The target was a YfiR family protein from Pseudomonadota. Its site lay mostly near the C-terminus, where short helices, a strand and loops formed a hydrophobic patch edged with charges.

Target: MRQVVLGIISFTRWPTTPVHLHLCVTGRPDYAAGLTDTLQAGSTVLDVQRVRFDDLALGIACDVVYLGTLANGERTRVRAALAGHPVLTIAEHDPSCTAGSMFCLTVESERVTFEINLDAVARSGVRVHPNVLNLARPPVTP

Starting design, a 63-residue helical minibinder: SKREIFLSKYKSYTAEAEAKGSESFLRVAEDLFEQFEEDENPDENIDGYIAWLDLAYSEFLAQ

All structures and binding changes here were computed, not measured at the bench. Each round began from the current lead, the best design up to then. Swapped residues belong to the binder, and the partners they touch to the target.

## Round 1

Q35N/W52V replaced Q35, which lay against R127 and hydrogen-bonded to the V128 backbone, and W52, which nestled among I116, L118, V121, V128, P130, V132 and L133. The pair was predicted to impair binding severely. No reliable pose emerged. Valine likely could not fill the tryptophan's hydrophobic seat, though neither swap was tried alone.

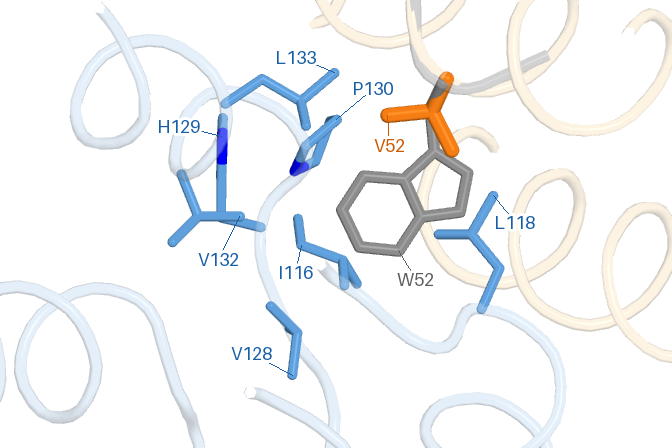
W52V near target L118, V128, P130 and L133, with the old side chain gray, the new one orange and target residues blue. Throughout, dashed lines are the polar contacts of just the one model drawn; the discussion ignores those that don't recur across predictions.

## Round 2

S24H/V28N/E59Y changed S24, hydrogen-bonded to D119; V28, resting on L118 and D119; and E59, which grazed I116 and L118. The mutant was predicted to bind far less avidly than the current lead. It could not be placed with confidence, leaving the cause unresolved.

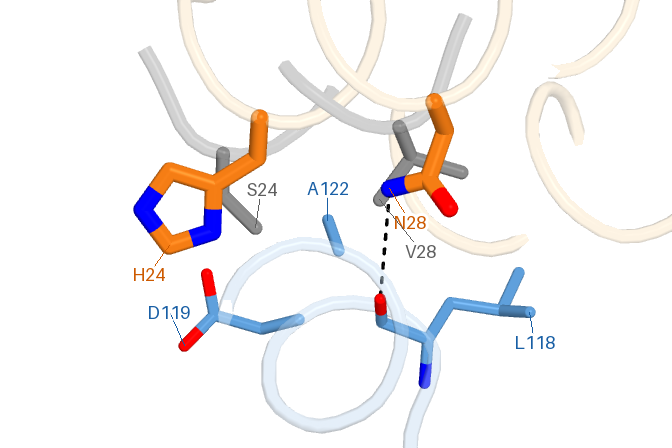
V28N and S24H beside target L118, D119 and A122.

## Round 3

E59R reversed the charge of a helix 3 residue that only brushed I116 and L118. The variant behaved as an improved binder in the prediction and became the current lead. R59 made a salt bridge with E115 and a hydrogen bond to the I116 backbone. A long, positive side chain apparently suited this acidic stretch of strand.

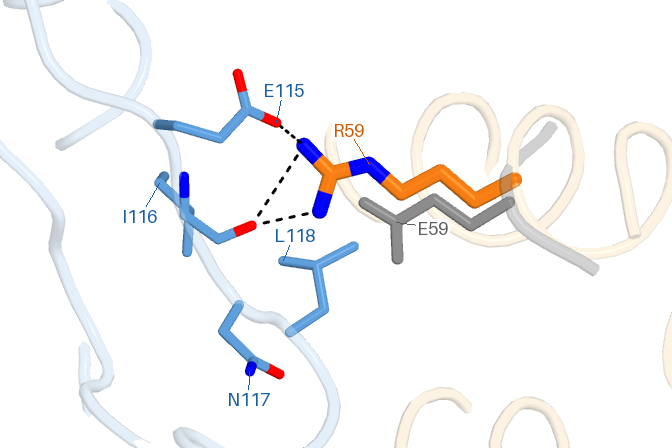
E59R beside target E115, I116 and L118.

## Round 4

R27D/V28W altered helix 2, where R27 formed a salt bridge with D119 and lay over A122 and the like-charged R123, while V28 met L118 and D119. The main finding was a greatly weakened computed interaction. There was no trustworthy pose; aspartate may have repelled D119, or tryptophan may have crowded the surface.

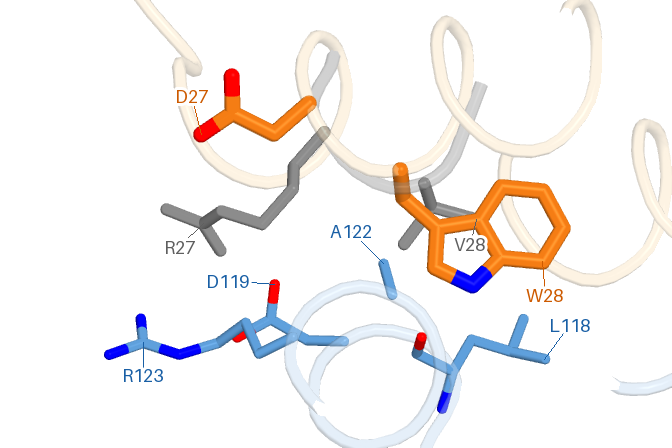
R27D/V28W laid onto the earlier design's pose, with target L118, D119, A122 and R123.

## Round 5

R27Q changed only the arginine spanning D119, A122 and R123. The modelled interaction lost much of its strength against the current lead. Q27 scarcely reached A122, and binder V28 slipped off D119, although binder S24 gained a hydrogen bond there. Glutamine seemingly replaced neither arginine's packing nor its charge.

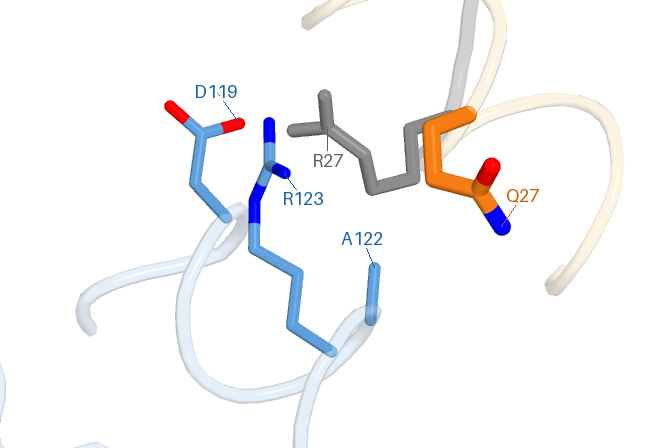
R27Q beside target D119, A122 and R123.

## Round 6

E4K/D31Y/G48S replaced E4, without a stable target contact on helix 1; D31, then resting on A122; and G48, which skimmed P130 and N131. The set was predicted to improve binding and was carried forward. Y31 covered V121 and A122 and hydrogen-bonded to the V126 and V128 backbones, while S48 met P130 and hydrogen-bonded to N131. These gains plausibly outweighed contacts shed by binder N45 and W52, but no single swap could be credited.

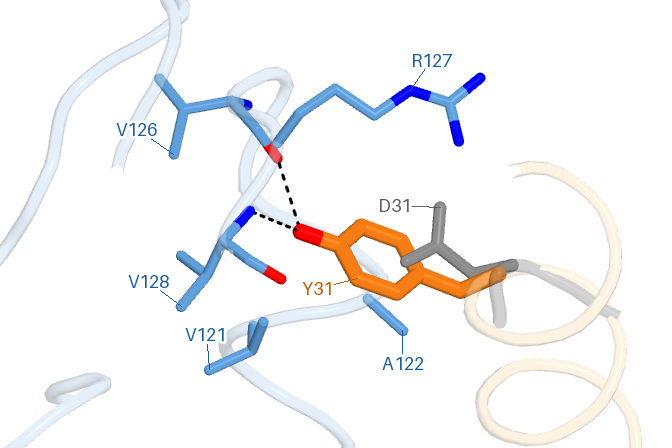
D31Y among target V121, A122, V126 and V128.

## Round 7

Q35V/Y49F changed Q35, which engaged R127 and the V128 backbone, and Y49, which sat on P130. The mutant was expected to bind more avidly and became the current lead. V35 made only glancing contacts, but F49 reached H129 as well as P130. Binder Y31 traded its V126 bond for packing on R127, and binder D39 hydrogen-bonded to H129. The less polar pair may have let this target loop settle better.

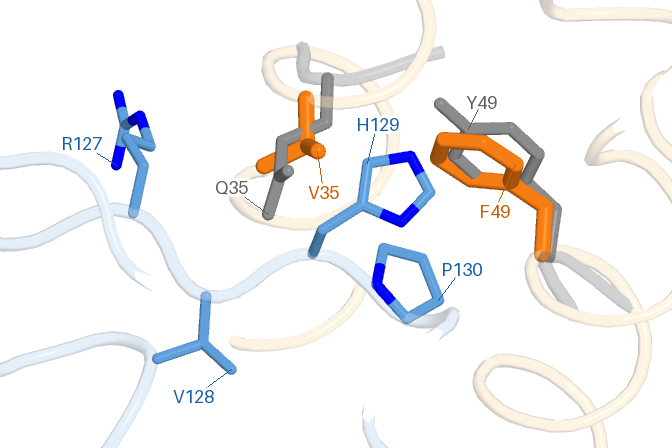
Q35V/Y49F along target R127, V128, H129 and P130.

## Round 8

R27L removed the arginine that paired with D119 and covered A122 and R123. In the model, the variant behaved about like the current lead, which was retained. L27 still lay against A122 and R123. Given the glutamine result, this suggested that good nonpolar packing could make the salt bridge dispensable.

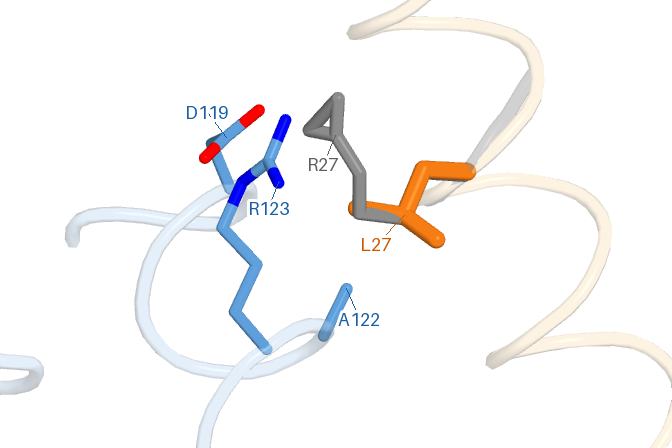
R27L beside target D119, A122 and R123.

## Round 9

D39E/A56G changed loop residue D39, hydrogen-bonded to H129, and A56, at the fringe of L118. The upshot was an essentially unchanged predicted interaction, and neither swap was kept. E39 preserved the bond and G56 remained marginal, which likely explained the tie.

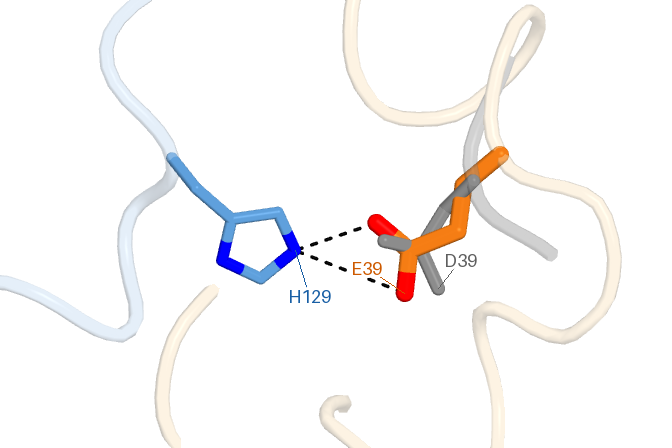
D39E beside target H129.

## Round 10

R27W/Y31L replaced R27, the partner of D119, A122 and R123, and Y31, which touched V121, A122, R127 and the V128 backbone. The computed interaction fell far below the current lead's. W27 only grazed A122 and R123, and L31 held just A122. Thinner contact along helix 2 was the likely cost.

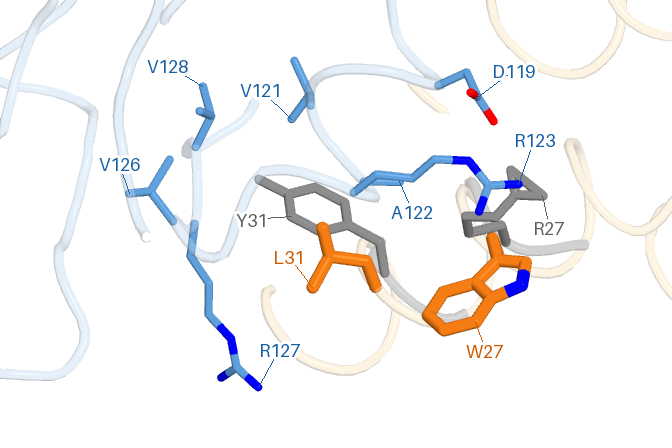
Y31L and R27W near target D119, A122, R123 and V128.

## Round 11

R27E/V28Y/D39S changed R27 and V28, both in contact with D119, and D39, bonded to H129. Together they were expected to impair binding badly. E27 formed a salt bridge with R123 but left D119 and A122, Y28 kept only L118, and S39 hardly met H129. The new charge pair apparently could not repay those losses.

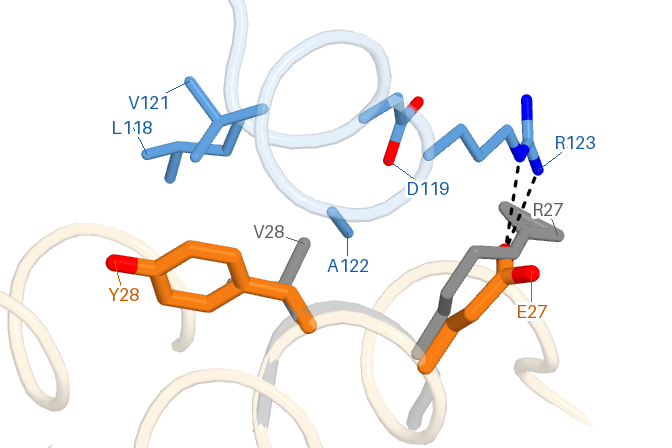
R27E and V28Y near target L118, D119, A122 and R123.

## Round 12

R27T/F49L shortened R27, which reached D119, A122 and R123, and removed the F49 ring from H129 and P130. The mutant was predicted to bind much less avidly than the current lead. T27 engaged only R123, with a hydrogen bond, L49 kept only P130, and binder D39 lost its H129 bond. Either site could have caused the drop.

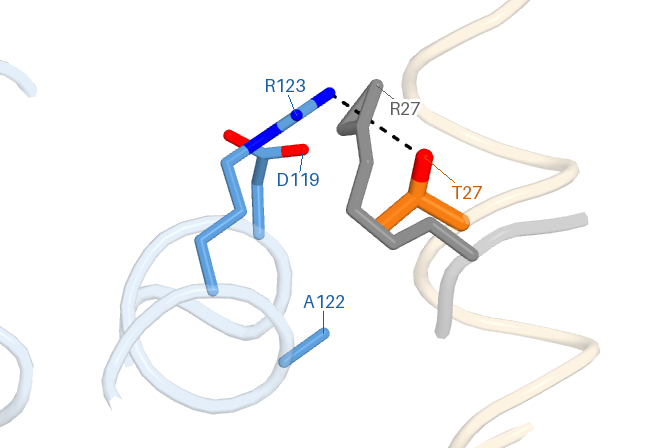
R27T beside target D119, A122 and R123.

## Round 13

L32Q/F49H put polar groups in place of L32, lightly touching P130, and F49, lying on H129 and P130. The variant was modelled as a compromised binder. Q32 merely brushed L118, H49 retained only P130, and binder W52 came off V121. This area seemed to prefer nonpolar partners.

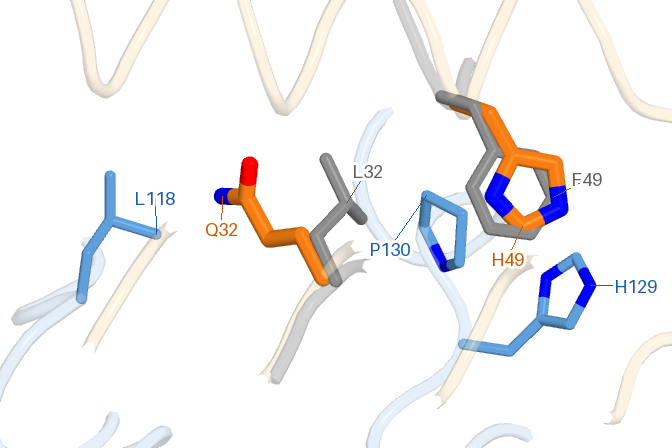
F49H and L32Q near target L118, H129 and P130.

## Round 14

V28Q lengthened a side chain resting on L118 and D119. The point to note was that the predicted interaction hardly moved, so the current lead stayed. Q28 kept both partners, presumably through its methylene groups. Binder R27 lost its A122 packing at no evident cost.

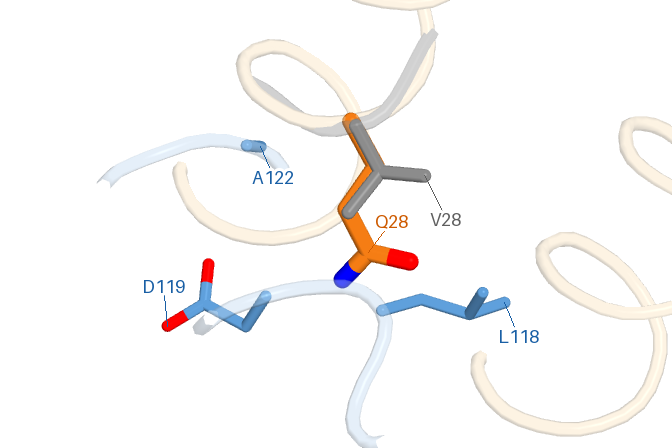
V28Q beside target L118, D119 and A122.

## Round 15

E38Y/F49L replaced E38, by then salt-bridged to R13, and F49, the ring against H129 and P130. The modelled interaction lost a great deal of strength. Y38 found no lasting partner, L49 held only P130, and binder D39 again lost its H129 bond. The echo of round 12 cast suspicion on leucine, though the missing salt bridge may also have mattered.

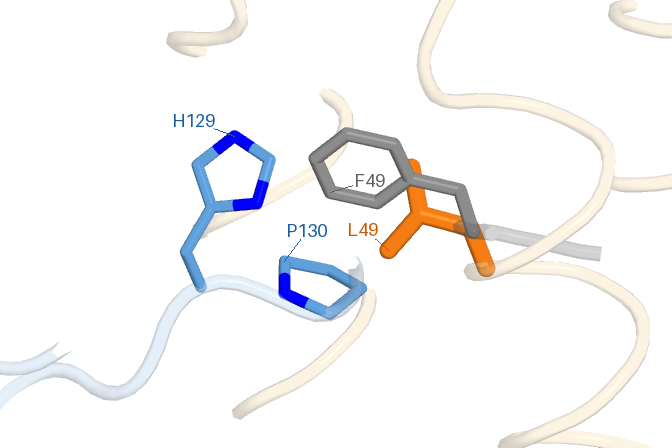
F49L beside target H129 and P130.

## Round 16

R27K/Y31S changed R27, paired with D119, and Y31, spread over V121, A122, R127 and V128. The swaps made little difference to predicted binding and were not adopted. K27 lay on A122 and R123, and S31 on A122 alone. Fresh packing by binder L32 and V35 on the target's R127 to P130 stretch may have offset the lost ring.

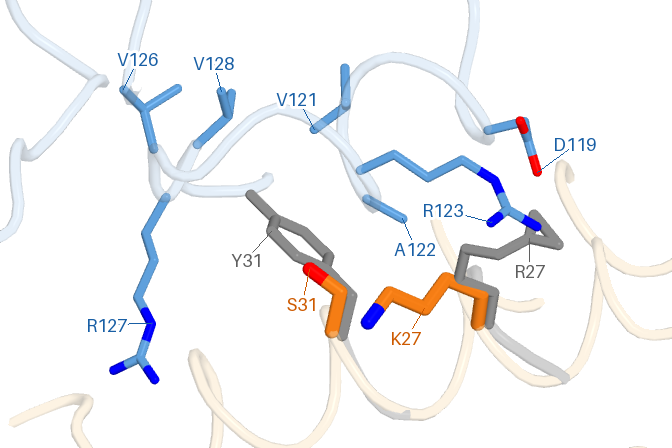
R27K/Y31S near target D119, A122, R123 and R127.

## Round 17

Y31F/N45Y/S48F replaced hydrogen-bonding residues: Y31 bonded to the V128 backbone, N45 to H129 and N131, and S48 to N131. The mutant was expected to bind less avidly than the current lead. The new rings all made contact, F48 even reaching N134, but those hydrogen bonds vanished. Bulk seemed a poor substitute for them.

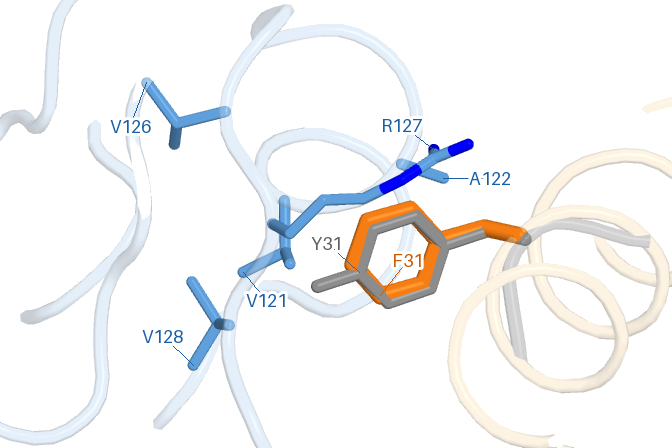
Y31F among target V121, A122, R127 and V128.

## Round 18

R27W/D39Y placed aromatics at R27, which spanned D119, A122 and R123, and D39, bonded to H129. The variant behaved as a severely compromised binder in the prediction. W27 touched only R123, Y39 leaned on H129 without bonding, and binder E38 lost its bridge to R13. These losses probably added up.

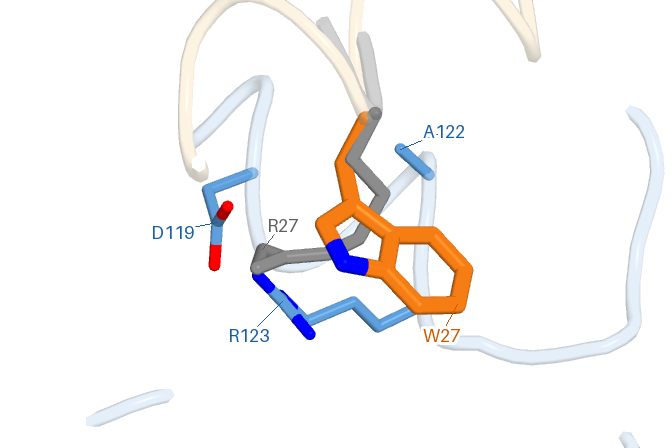
R27W beside target D119, A122 and R123.

## Round 19

N45R/L55A/R59A altered helix 3, where N45 bonded to H129 and N131, L55 rested on L118, and R59 held E115 and the I116 backbone. The computed interaction was far weaker than the current lead's. No dependable pose was found, perhaps because supports on both sides of binder W52 went at once.

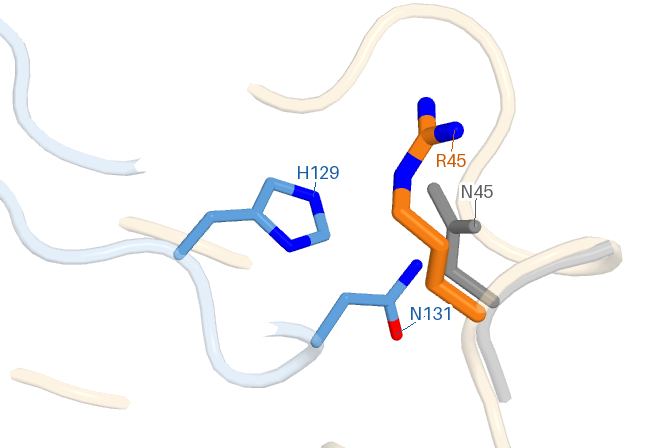
N45R beside target H129 and N131.

## Final design

The best design came from round 7 and carried E4K/D31Y/Q35V/G48S/Y49F/E59R. Its predicted binding was far better than the start's, with a confidently modelled interface.

Final sequence: SKRKIFLSKYKSYTAEAEAKGSESFLRVAEYLFEVFEEDENPDENIDSFIAWLDLAYSRFLAQ

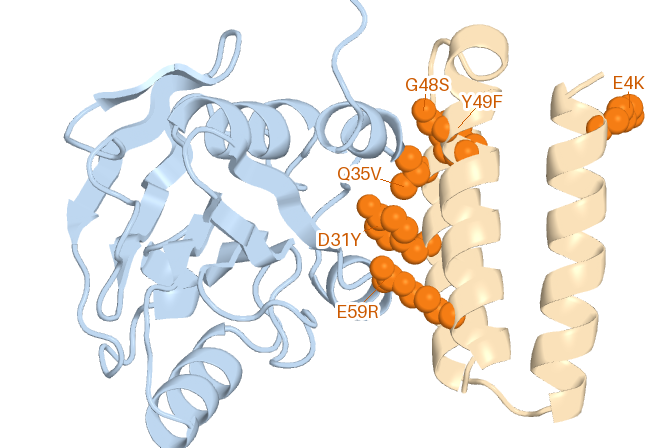
The final complex, target pale blue and binder pale orange, with side chains that differ from the start as orange spheres.

## What the target wants

The predictions favored a hydrophobic center with polar anchors around it. Binder W52 filled the patch around target L118, V121, V128, P130 and L133, flanked by binder L55 and F49. Arginine at binder position 59, facing target E115, was the only gain traced to a single swap. The best design also offered hydrogen bonds from D39, N45 and S48 to target H129 or N131, and acidic E34 and E38 to target R127 and R13.

On binder helix 2, position 27 favored an aliphatic stretch against target A122 and R123, as in arginine, leucine or lysine. Position 28 accepted valine or glutamine. Tyrosine at 31 made broad contact, although serine sufficed alongside K27.

The predictions argued directly against glutamine at 27. With less certainty, since these swaps came in groups, they also disfavored shrinking W52, leucine or histidine at 49, acids, threonine or tryptophan at 27, large rings at 28, and trading the polar anchors for aromatic bulk.